Side-chain changes in a nanobody designed against a C2 domain-containing protein

The starting design was a nanobody (VHH) that sat against the strands and neighbouring loops of its target, a C2 domain-containing protein from the IRL clade. All structures and effects on binding described here were predicted by computation, and none was measured. Residues are numbered sequentially along each chain, without an antibody numbering scheme.

Target sequence: MTRNGELKISLITARGFHNNDFIKDVNPYVIVKYTWAQTKVSRVSYAPTVYGTDPWWNDIFYFDTTNNCINVLQMKLYENATHKLIGIADIPLDSVFFVDSVPETDYQIFNDHGVYVGDIYVALAFTPHQED

Starting binder sequence: QVKLQQSGGGLVQPGGSLRLSCAASESFYDNSMVGWYRQAPGNQRELVATITGSGGTSYADSVKGRFTISRDNAKNTVYLQMNNLEPGDTAVYYCNLVDARGDGDPVSYWGQGTQVTVSS

Structure prediction before any mutation:
Amino acid sequence: MTRNGELKISLITARGFHNNDFIKDVNPYVIVKYTWAQTKVSRVSYAPTVYGTDPWWNDIFYFDTTNNCINVLQMKLYENATHKLIGIADIPLDSVFFVDSVPETDYQIFNDHGVYVGDIYVALAFTPHQED
Amino acid sequence: QVKLQQSGGGLVQPGGSLRLSCAASESFYDNSMVGWYRQAPGNQRELVATITGSGGTSYADSVKGRFTISRDNAKNTVYLQMNNLEPGDTAVYYCNLVDARGDGDPVSYWGQGTQVTVSS
């Protein structure tokens, strides 16, 4: 199910936020959590204009999967100005542990009331550690 | 609990340069983001630049090519190098640390603010 190695996460873009009453200015950043000890923060998204343009990051994160049973990566999106939660996307890792690469795929974002607020676009790659 | 101590700033003529510093009491750069914001009188606070633990940066369009954010991990300090300053850059500049170490929402810390004045 899980494997020991390096997990590469490509955070690309998110879409659909302009249809949401809870999101006024969309320059979000993302907190990416693999384990308690392996949590990363993305840069604030690029948005040439926040009123009509989807946020994009093109950020890359690496996690060490050694001795971990975690098979879901959590992404929490926050508003830049208020630091309030926009929503959460759970990224299943079973496929990338099986096939080593998952191309850019959309994952649904739900707010803290369970309401769909948009999609986050993520690619996954896995490089096993060499056995000794 | 994290404290941010700002330094730098002051009065400069148009076209001049300043470097702002923001020293953190603890190192959180792997699971943190540091940003510079500015606020002119009568305006809302606006983002200027950010840097993450992985070194990713982001800049407001109004400062691209003139401002550079950087960090010194040994000193737990983030810098904003401001070149070719214009009167429109006059503001109080604040550094902000977003700390994502806990299980809950990130905790945001703010520096005390540093006045930058660009006058002809």

The binder's CDR3 lay across the target's Tyr29, Ile31, Lys33, Tyr78 and His83, while CDR2 met the target loop from Ser42 to Val44. Between them, Met33 of CDR1 rested on the target's Tyr29, Val41, Arg43 and Val44. The framework also took part, with Tyr37 hydrogen-bonded to target Asn80. Each design was made from, and compared with, the best sequence found up to that point, called the parent sequence. All changes were in the binder.

The first design combined Asn31→Tyr in CDR1 with Pro106→Phe in CDR3. Asn31 had rested on target Thr39, and Pro106 on target Ile31 and Tyr78. The binder ended up with about the same predicted binding as before, and neither change was kept. Phe106 additionally reached target His83, as did framework Asn96, but Tyr31 only grazed the target and binder Asp105 stopped packing against target Tyr78. These gains and losses may have cancelled.

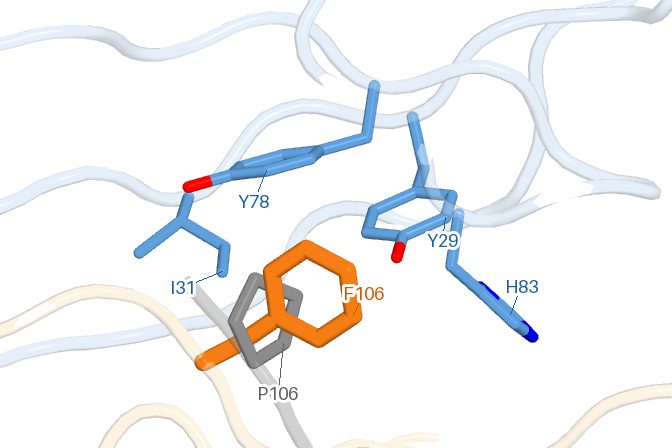
Pro106→Phe beside target Tyr29, Ile31, Tyr78 and His83, with the old side chain gray, the new one orange and target residues blue. Each close-up shows one of several predicted models, with close polar atoms joined by dashes; the text counts only contacts that most of the models share.

Val98→Ala and Gly104→Leu were made together in CDR3, where Val98 had packed against target Tyr29 and Gly104 had brushed target Tyr78. Predicted affinity diminished relative to the parent sequence, and the pair was dropped. Ala98 touched target His83 instead of Tyr29, and Leu104 found no stable partner. Uncovering the tyrosine ring could explain the loss, as could replacing a flexible loop glycine.

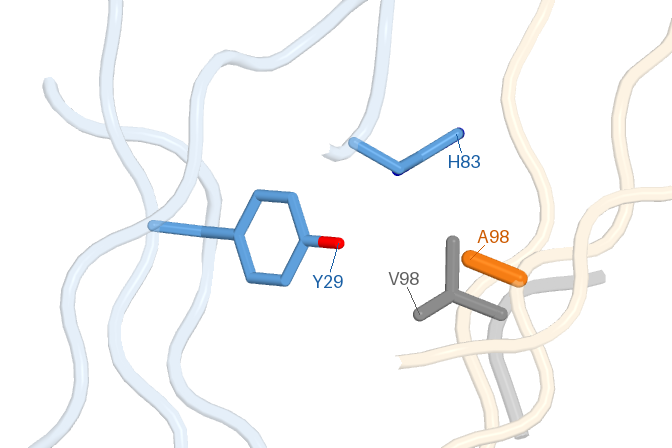
Val98→Ala with target Tyr29 and His83.

Ala100→Val enlarged a CDR3 side chain that lay on target Ile31. Binding was expected to stay level with that of the parent sequence, so alanine remained. Valine touched both Ile31 and Val41 of the target, while binder Asn31 lost its packing on target Thr39. The site seemed to have room for a slightly larger nonpolar group without rewarding it.

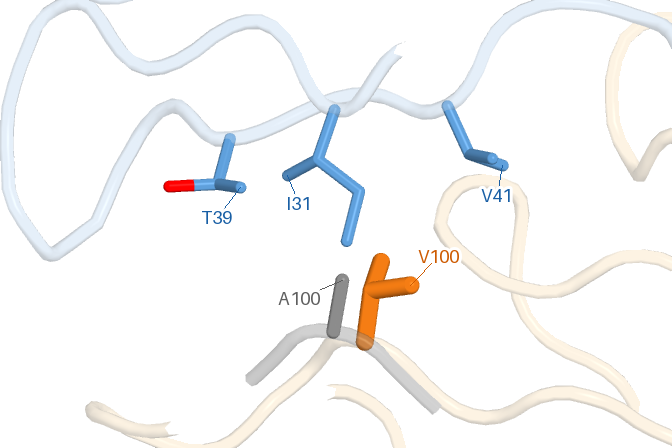
Ala100→Val with target Ile31, Thr39 and Val41.

The next design paired Thr50→Ala in CDR2 with Pro106→Leu. Thr50 had leaned on target Val44, and Pro106 on target Ile31 and Tyr78. Computed binding was on par with that of the parent sequence, which was retained. Ala50 scarcely reached Val44. Leu106, like phenylalanine before it, extended to target His83, and binder Asp105 again lost its packing on target Tyr78. Several framework residues gained contacts, but the interface appeared to have been rearranged to no net advantage.

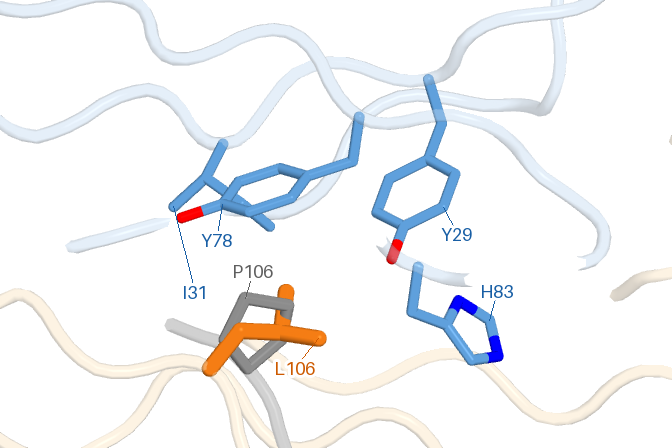
Pro106→Leu with target Tyr29, Ile31, Tyr78 and His83.

Ser32→Tyr replaced a CDR1 residue that made only glancing contact with target Val41. The prediction was no change in binding, and serine stayed. Tyrosine touched Val41 just as lightly, suggesting that this position offered a large ring little surface to cover.

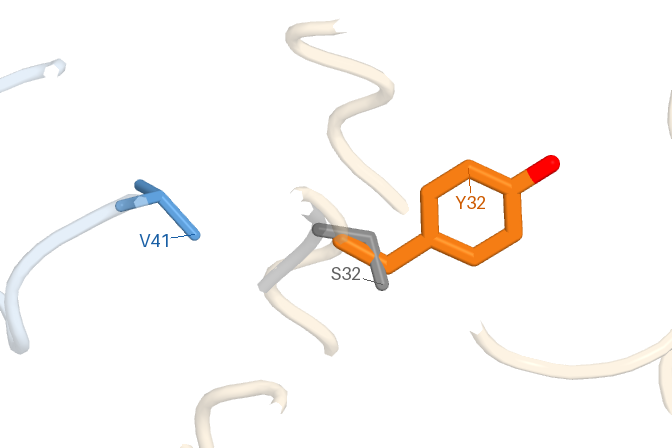
Ser32→Tyr with target Val41.

Asp103→Ser altered the CDR3 residue that formed a salt bridge with target Lys33. The modelled hold on the target was essentially unchanged, and the change was not adopted. Serine merely skimmed target Lys33 and Lys76. The salt bridge therefore seemed dispensable, as is often true of surface ion pairs that must compete with water.

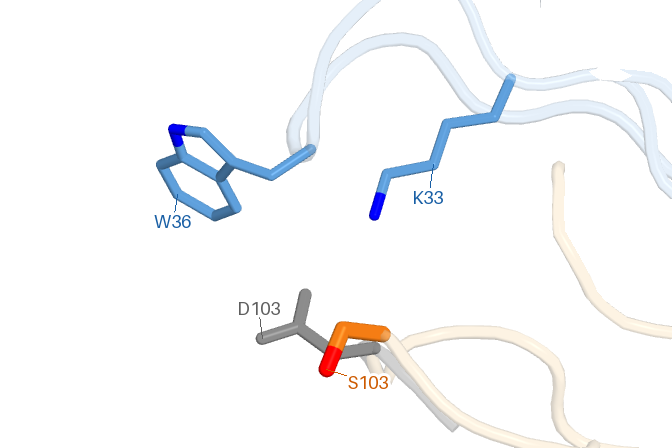
Asp103→Ser with target Lys33 and Trp36.

Met33→Tyr and Thr52→Ser came next. Met33 had spanned target Tyr29, Val41, Arg43 and Val44, and Thr52 of CDR2 had touched target Ser42 and Arg43. The binder was predicted to bind about as well as before, and the parent sequence stood. Tyr33 lost Arg43 but retained the other partners, while Ser52 kept only Arg43. An aromatic ring could apparently cover this largely nonpolar patch much as methionine did.

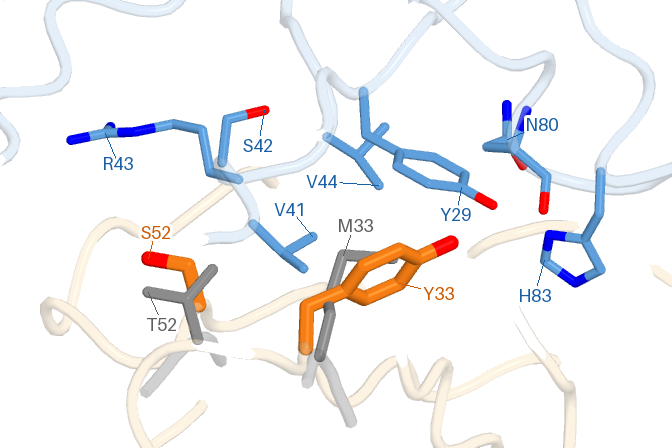
Met33→Tyr and Thr52→Ser with target Tyr29, Val41, Ser42, Arg43 and Val44.

Val98→Leu and Asp105→Glu each lengthened a CDR3 side chain. Val98 had rested on target Tyr29, and Asp105 had both packed against and hydrogen-bonded to target Tyr78. Predicted affinity remained at the level of the parent sequence, and neither change went forward. Leu98 covered target Tyr29 and His83, and Glu105 kept the Tyr78 interactions while forming a salt bridge with target Lys76. As at position 103, pairing with a lysine seemed to be worth little.

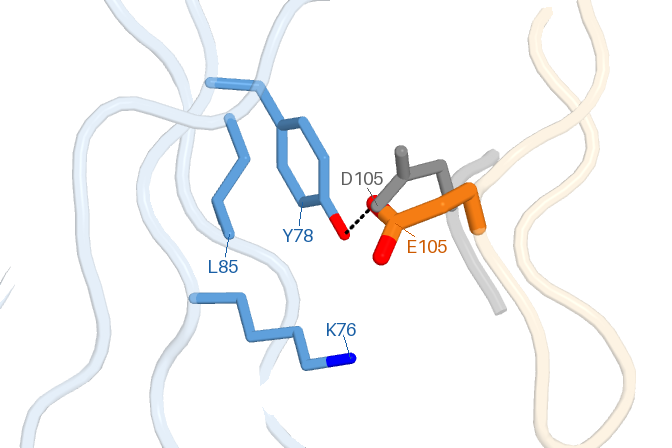
Asp105→Glu with target Lys76, Tyr78 and Leu85.

Gly56→Asn and Ser58→Thr were combined in CDR2. Gly56 had lain at the edge of contact with target Arg43, and Ser58 had hydrogen-bonded to the backbone of target Val44. Binding was expected to increase, and this design became the parent sequence. Asn56 packed against target Arg43 and hydrogen-bonded to both Arg43 and Asp59, a role suited to an amide that can donate and accept. Thr58 preserved the backbone bond and added packing on Val44, presumably through its methyl group. Either or both could have supplied the gain, which came even though binder Asn31 slipped away from target Thr39.

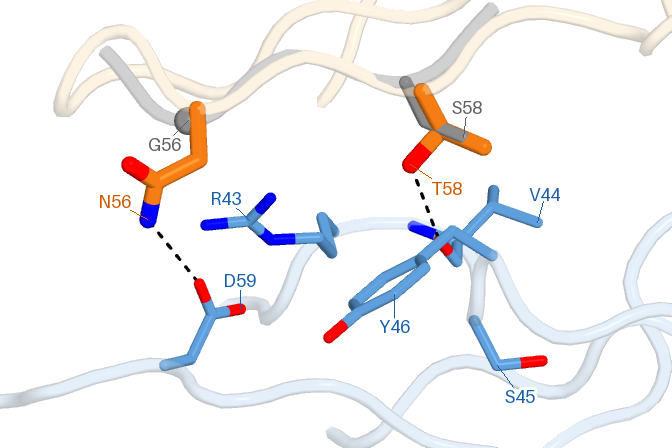
Ser58→Thr and Gly56→Asn with target Arg43, Val44 and Asp59.

Asn31→Glu changed a residue that now only brushed target Thr39, Lys40 and Val41. Computed binding matched that of the parent sequence, so asparagine was kept. Glutamate packed against Thr39 but made no salt bridge with Lys40. Restoring this peripheral contact evidently counted for little.

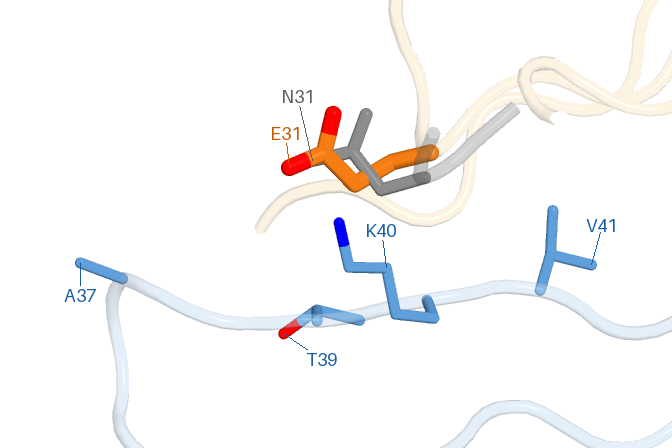
Asn31→Glu with target Thr39, Lys40 and Val41.

Met33→Asp was paired with Asp103→Trp. Met33 still lay across target Tyr29, Val41, Arg43 and Val44, whereas Asp103 by now barely reached target Lys33 and Trp36. The prediction was a large loss of binding, and the design was discarded. No reliable bound arrangement emerged, so new contacts could not be assigned. Burying a short, charged side chain on a patch that had accepted methionine and tyrosine was a plausible cause, although the bulky tryptophan could also have disturbed CDR3.

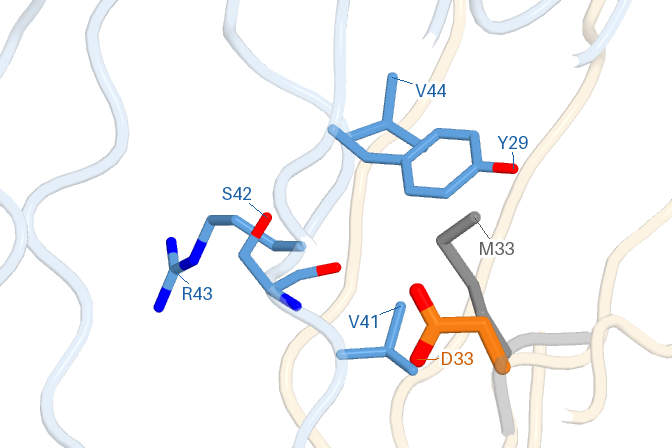
Met33→Asp with target Tyr29, Val41, Arg43 and Val44.

Asp30→His and Asn31→Asp altered adjacent CDR1 residues. Both had lightly touched target Lys40 and Val41, and Asn31 had also grazed target Thr39. The modelled grip on the target stayed about the same, and the parent sequence was retained. His30 only skimmed Lys40, while Asp31 packed against Thr39. Shifting the negative charge along this edge of the interface appeared to matter little.

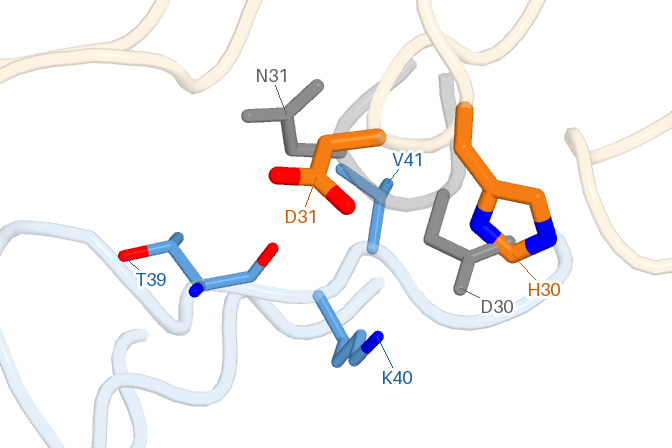
Asn31→Asp and Asp30→His with target Thr39, Lys40 and Val41.

Val98→Lys replaced a side chain that, in this parent sequence, packed against target Tyr29 and His83. The binder ended up with weaker predicted binding, and valine remained. Lysine kept both contacts and even added a hydrogen bond to target Asn80. That bond probably did not repay the cost of confining a flexible, charged side chain beside the rings.

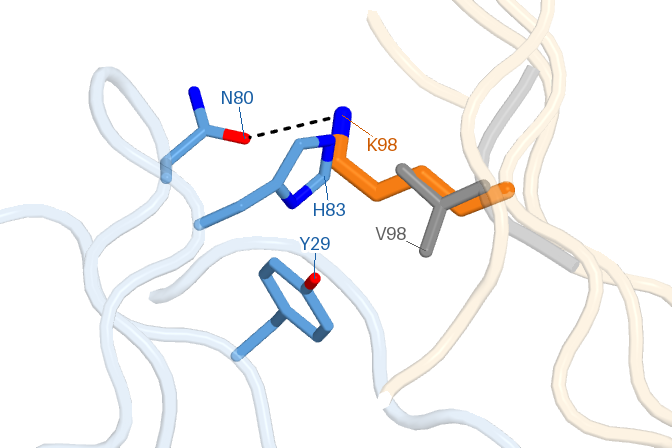
Val98→Lys with target Tyr29, Asn80 and His83.

Thr52→Arg was made with Gly104→Asn. Thr52 had packed against target Arg43, and Gly104 had no lasting contact with the target. Predicted affinity fell far below that of the parent sequence, and both changes were rejected. The complex could not be modelled with confidence. A long, positive side chain at a position that had tolerated serine might have crowded and repelled Arg43. Alternatively, CDR3 might have needed its glycine, which had also been replaced in an earlier weakened design.

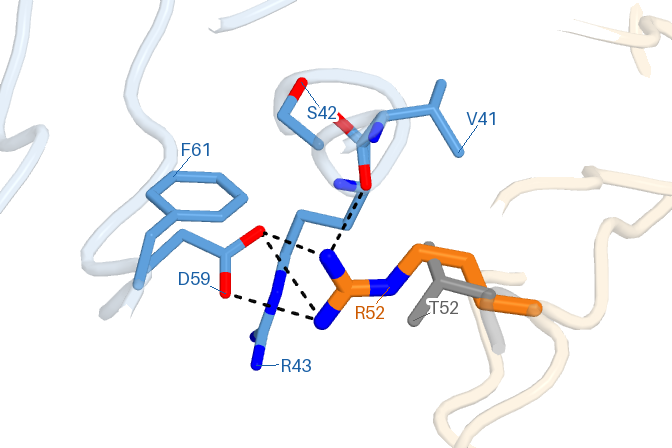
Thr52→Arg with target Val41, Ser42, Arg43, Asp59 and Phe61.

Ser108→Tyr changed a CDR3 residue that touched target His83 and hydrogen-bonded to it. Binding was expected to stay level, and the change was not carried forward. Tyrosine packed against His83 and formed hydrogen bonds to its backbone and to target Tyr29, while binder Asp105 lost its packing on target Tyr78. That loss may have offset whatever the ring contributed.

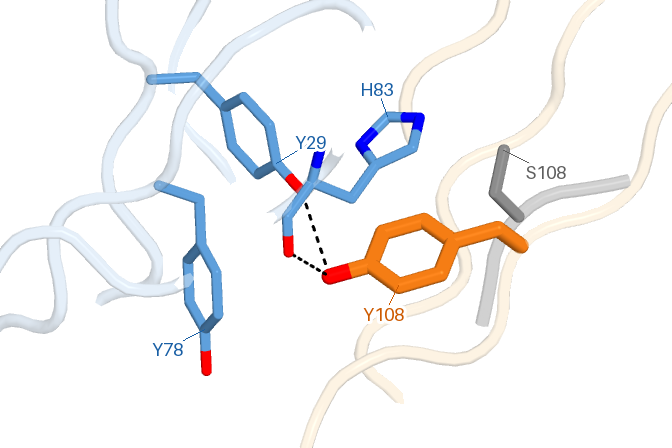
Ser108→Tyr with target Tyr29, Tyr78 and His83.

Ser108→Ile replaced the same serine, with its packing and hydrogen bond to target His83. Computed binding was stronger than that of the parent sequence, and this design took its place. Isoleucine gave up the hydrogen bond but still packed against His83. In the framework, Tyr37 gained a hydrogen bond to the backbone of target Asn80, and Leu47 packed against target Val44. A compact nonpolar side chain may have covered the histidine better than serine, without the disturbance seen with tyrosine.

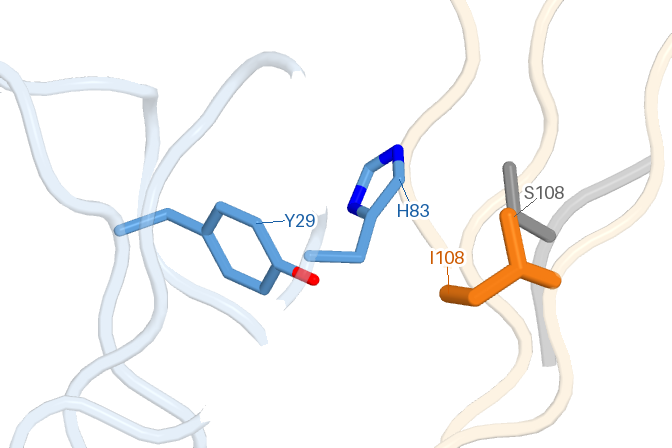
Ser108→Ile with target Tyr29 and His83.

Val98→Ser was tried in the new parent sequence, where the valine lay on target Tyr29. The prediction was a loss of binding, and serine was not kept. It still touched Tyr29 and hydrogen-bonded to it, but binder Met33 lost contact with target Arg43, and binder Leu47 with target Val44. As with lysine, a new hydrogen bond seemed a poor substitute for nonpolar bulk here.

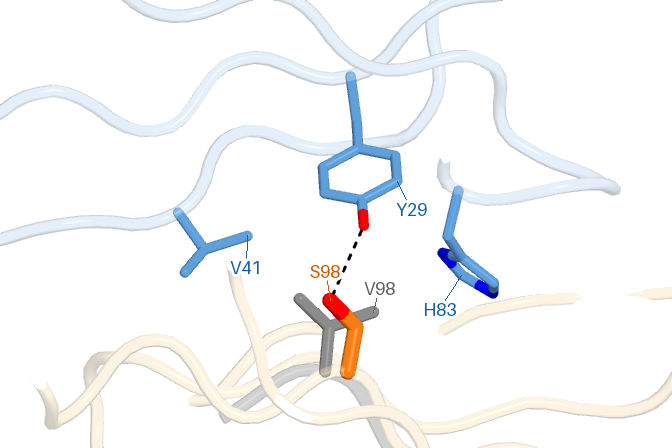
Val98→Ser with target Tyr29, Val41 and His83.

Ser32→Lys was combined with Val98→Ile. Ser32 had grazed target Val41, and Val98 had rested on target Tyr29. The modelled hold on the target tightened, and both changes were carried forward. Lys32 remained marginal, whereas Ile98 covered target Tyr29 and His83, and binder Pro106 also came to lie on Tyr29. The framework contacts gained with Ile108 disappeared. Isoleucine, branched like valine but larger, was the likelier contributor, though it was not tested alone. Leucine had reached the same rings without benefit in another paired design, so contacts alone did not explain the gain.

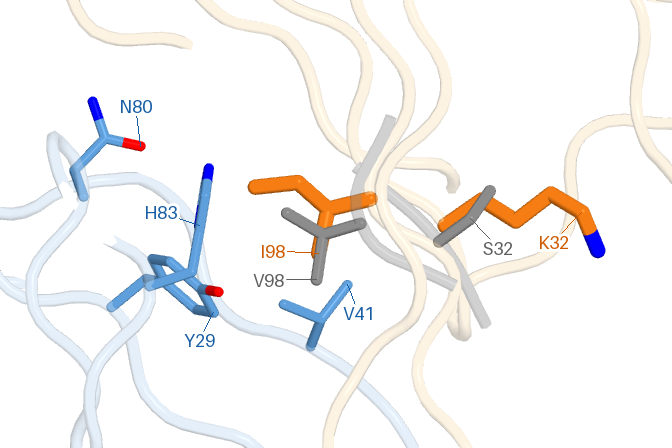
Val98→Ile and Ser32→Lys with target Tyr29, Val41, Asn80 and His83.

This design was the best overall, with a confidently modelled interface and far better predicted binding than the starting design. It carried Ser32→Lys, Gly56→Asn, Ser58→Thr, Val98→Ile and Ser108→Ile.

Final binder sequence: QVKLQQSGGGLVQPGGSLRLSCAASESFYDNKMVGWYRQAPGNQRELVATITGSGNTTYADSVKGRFTISRDNAKNTVYLQMNNLEPGDTAVYYCNLIDARGDGDPVIYWGQGTQVTVSS

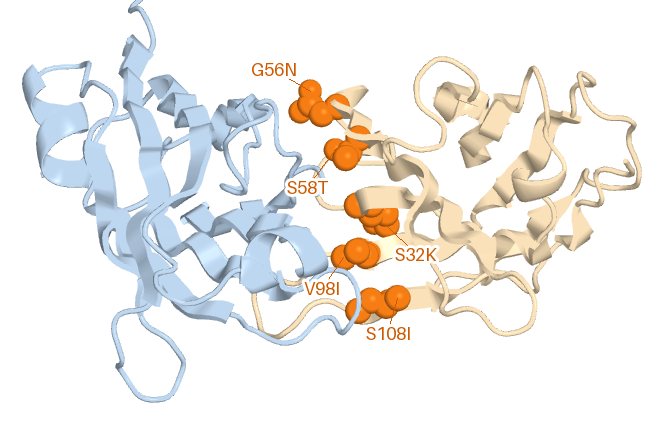
The whole final complex, with the target pale blue, the binder pale orange and side chains differing from the start as orange spheres.

Taken together, the predictions favored nonpolar cover for the target's Tyr29 and His83, supplied by isoleucines at binder positions 98 and 108, and a sizeable uncharged residue at position 33, over target Tyr29, Val41 and Val44. In CDR2 they favored the pairing of Asn56, bonded to target Arg43 and Asp59, with Thr58 against target Val44. Binder Ala100, Asp105 and Pro106 sufficed over target Ile31 and Tyr78, where larger residues brought no advantage. Binder positions 30 to 32 appeared permissive, and salt bridges to target Lys33 or Lys76 seemed to add little.

The clearest thing to avoid was a polar or charged residue at binder position 98, even one that made a hydrogen bond. With less certainty, because these changes came in pairs, the predictions also argued against alanine at 98, aspartate at 33, arginine at 52, tryptophan at 103 and replacement of Gly104.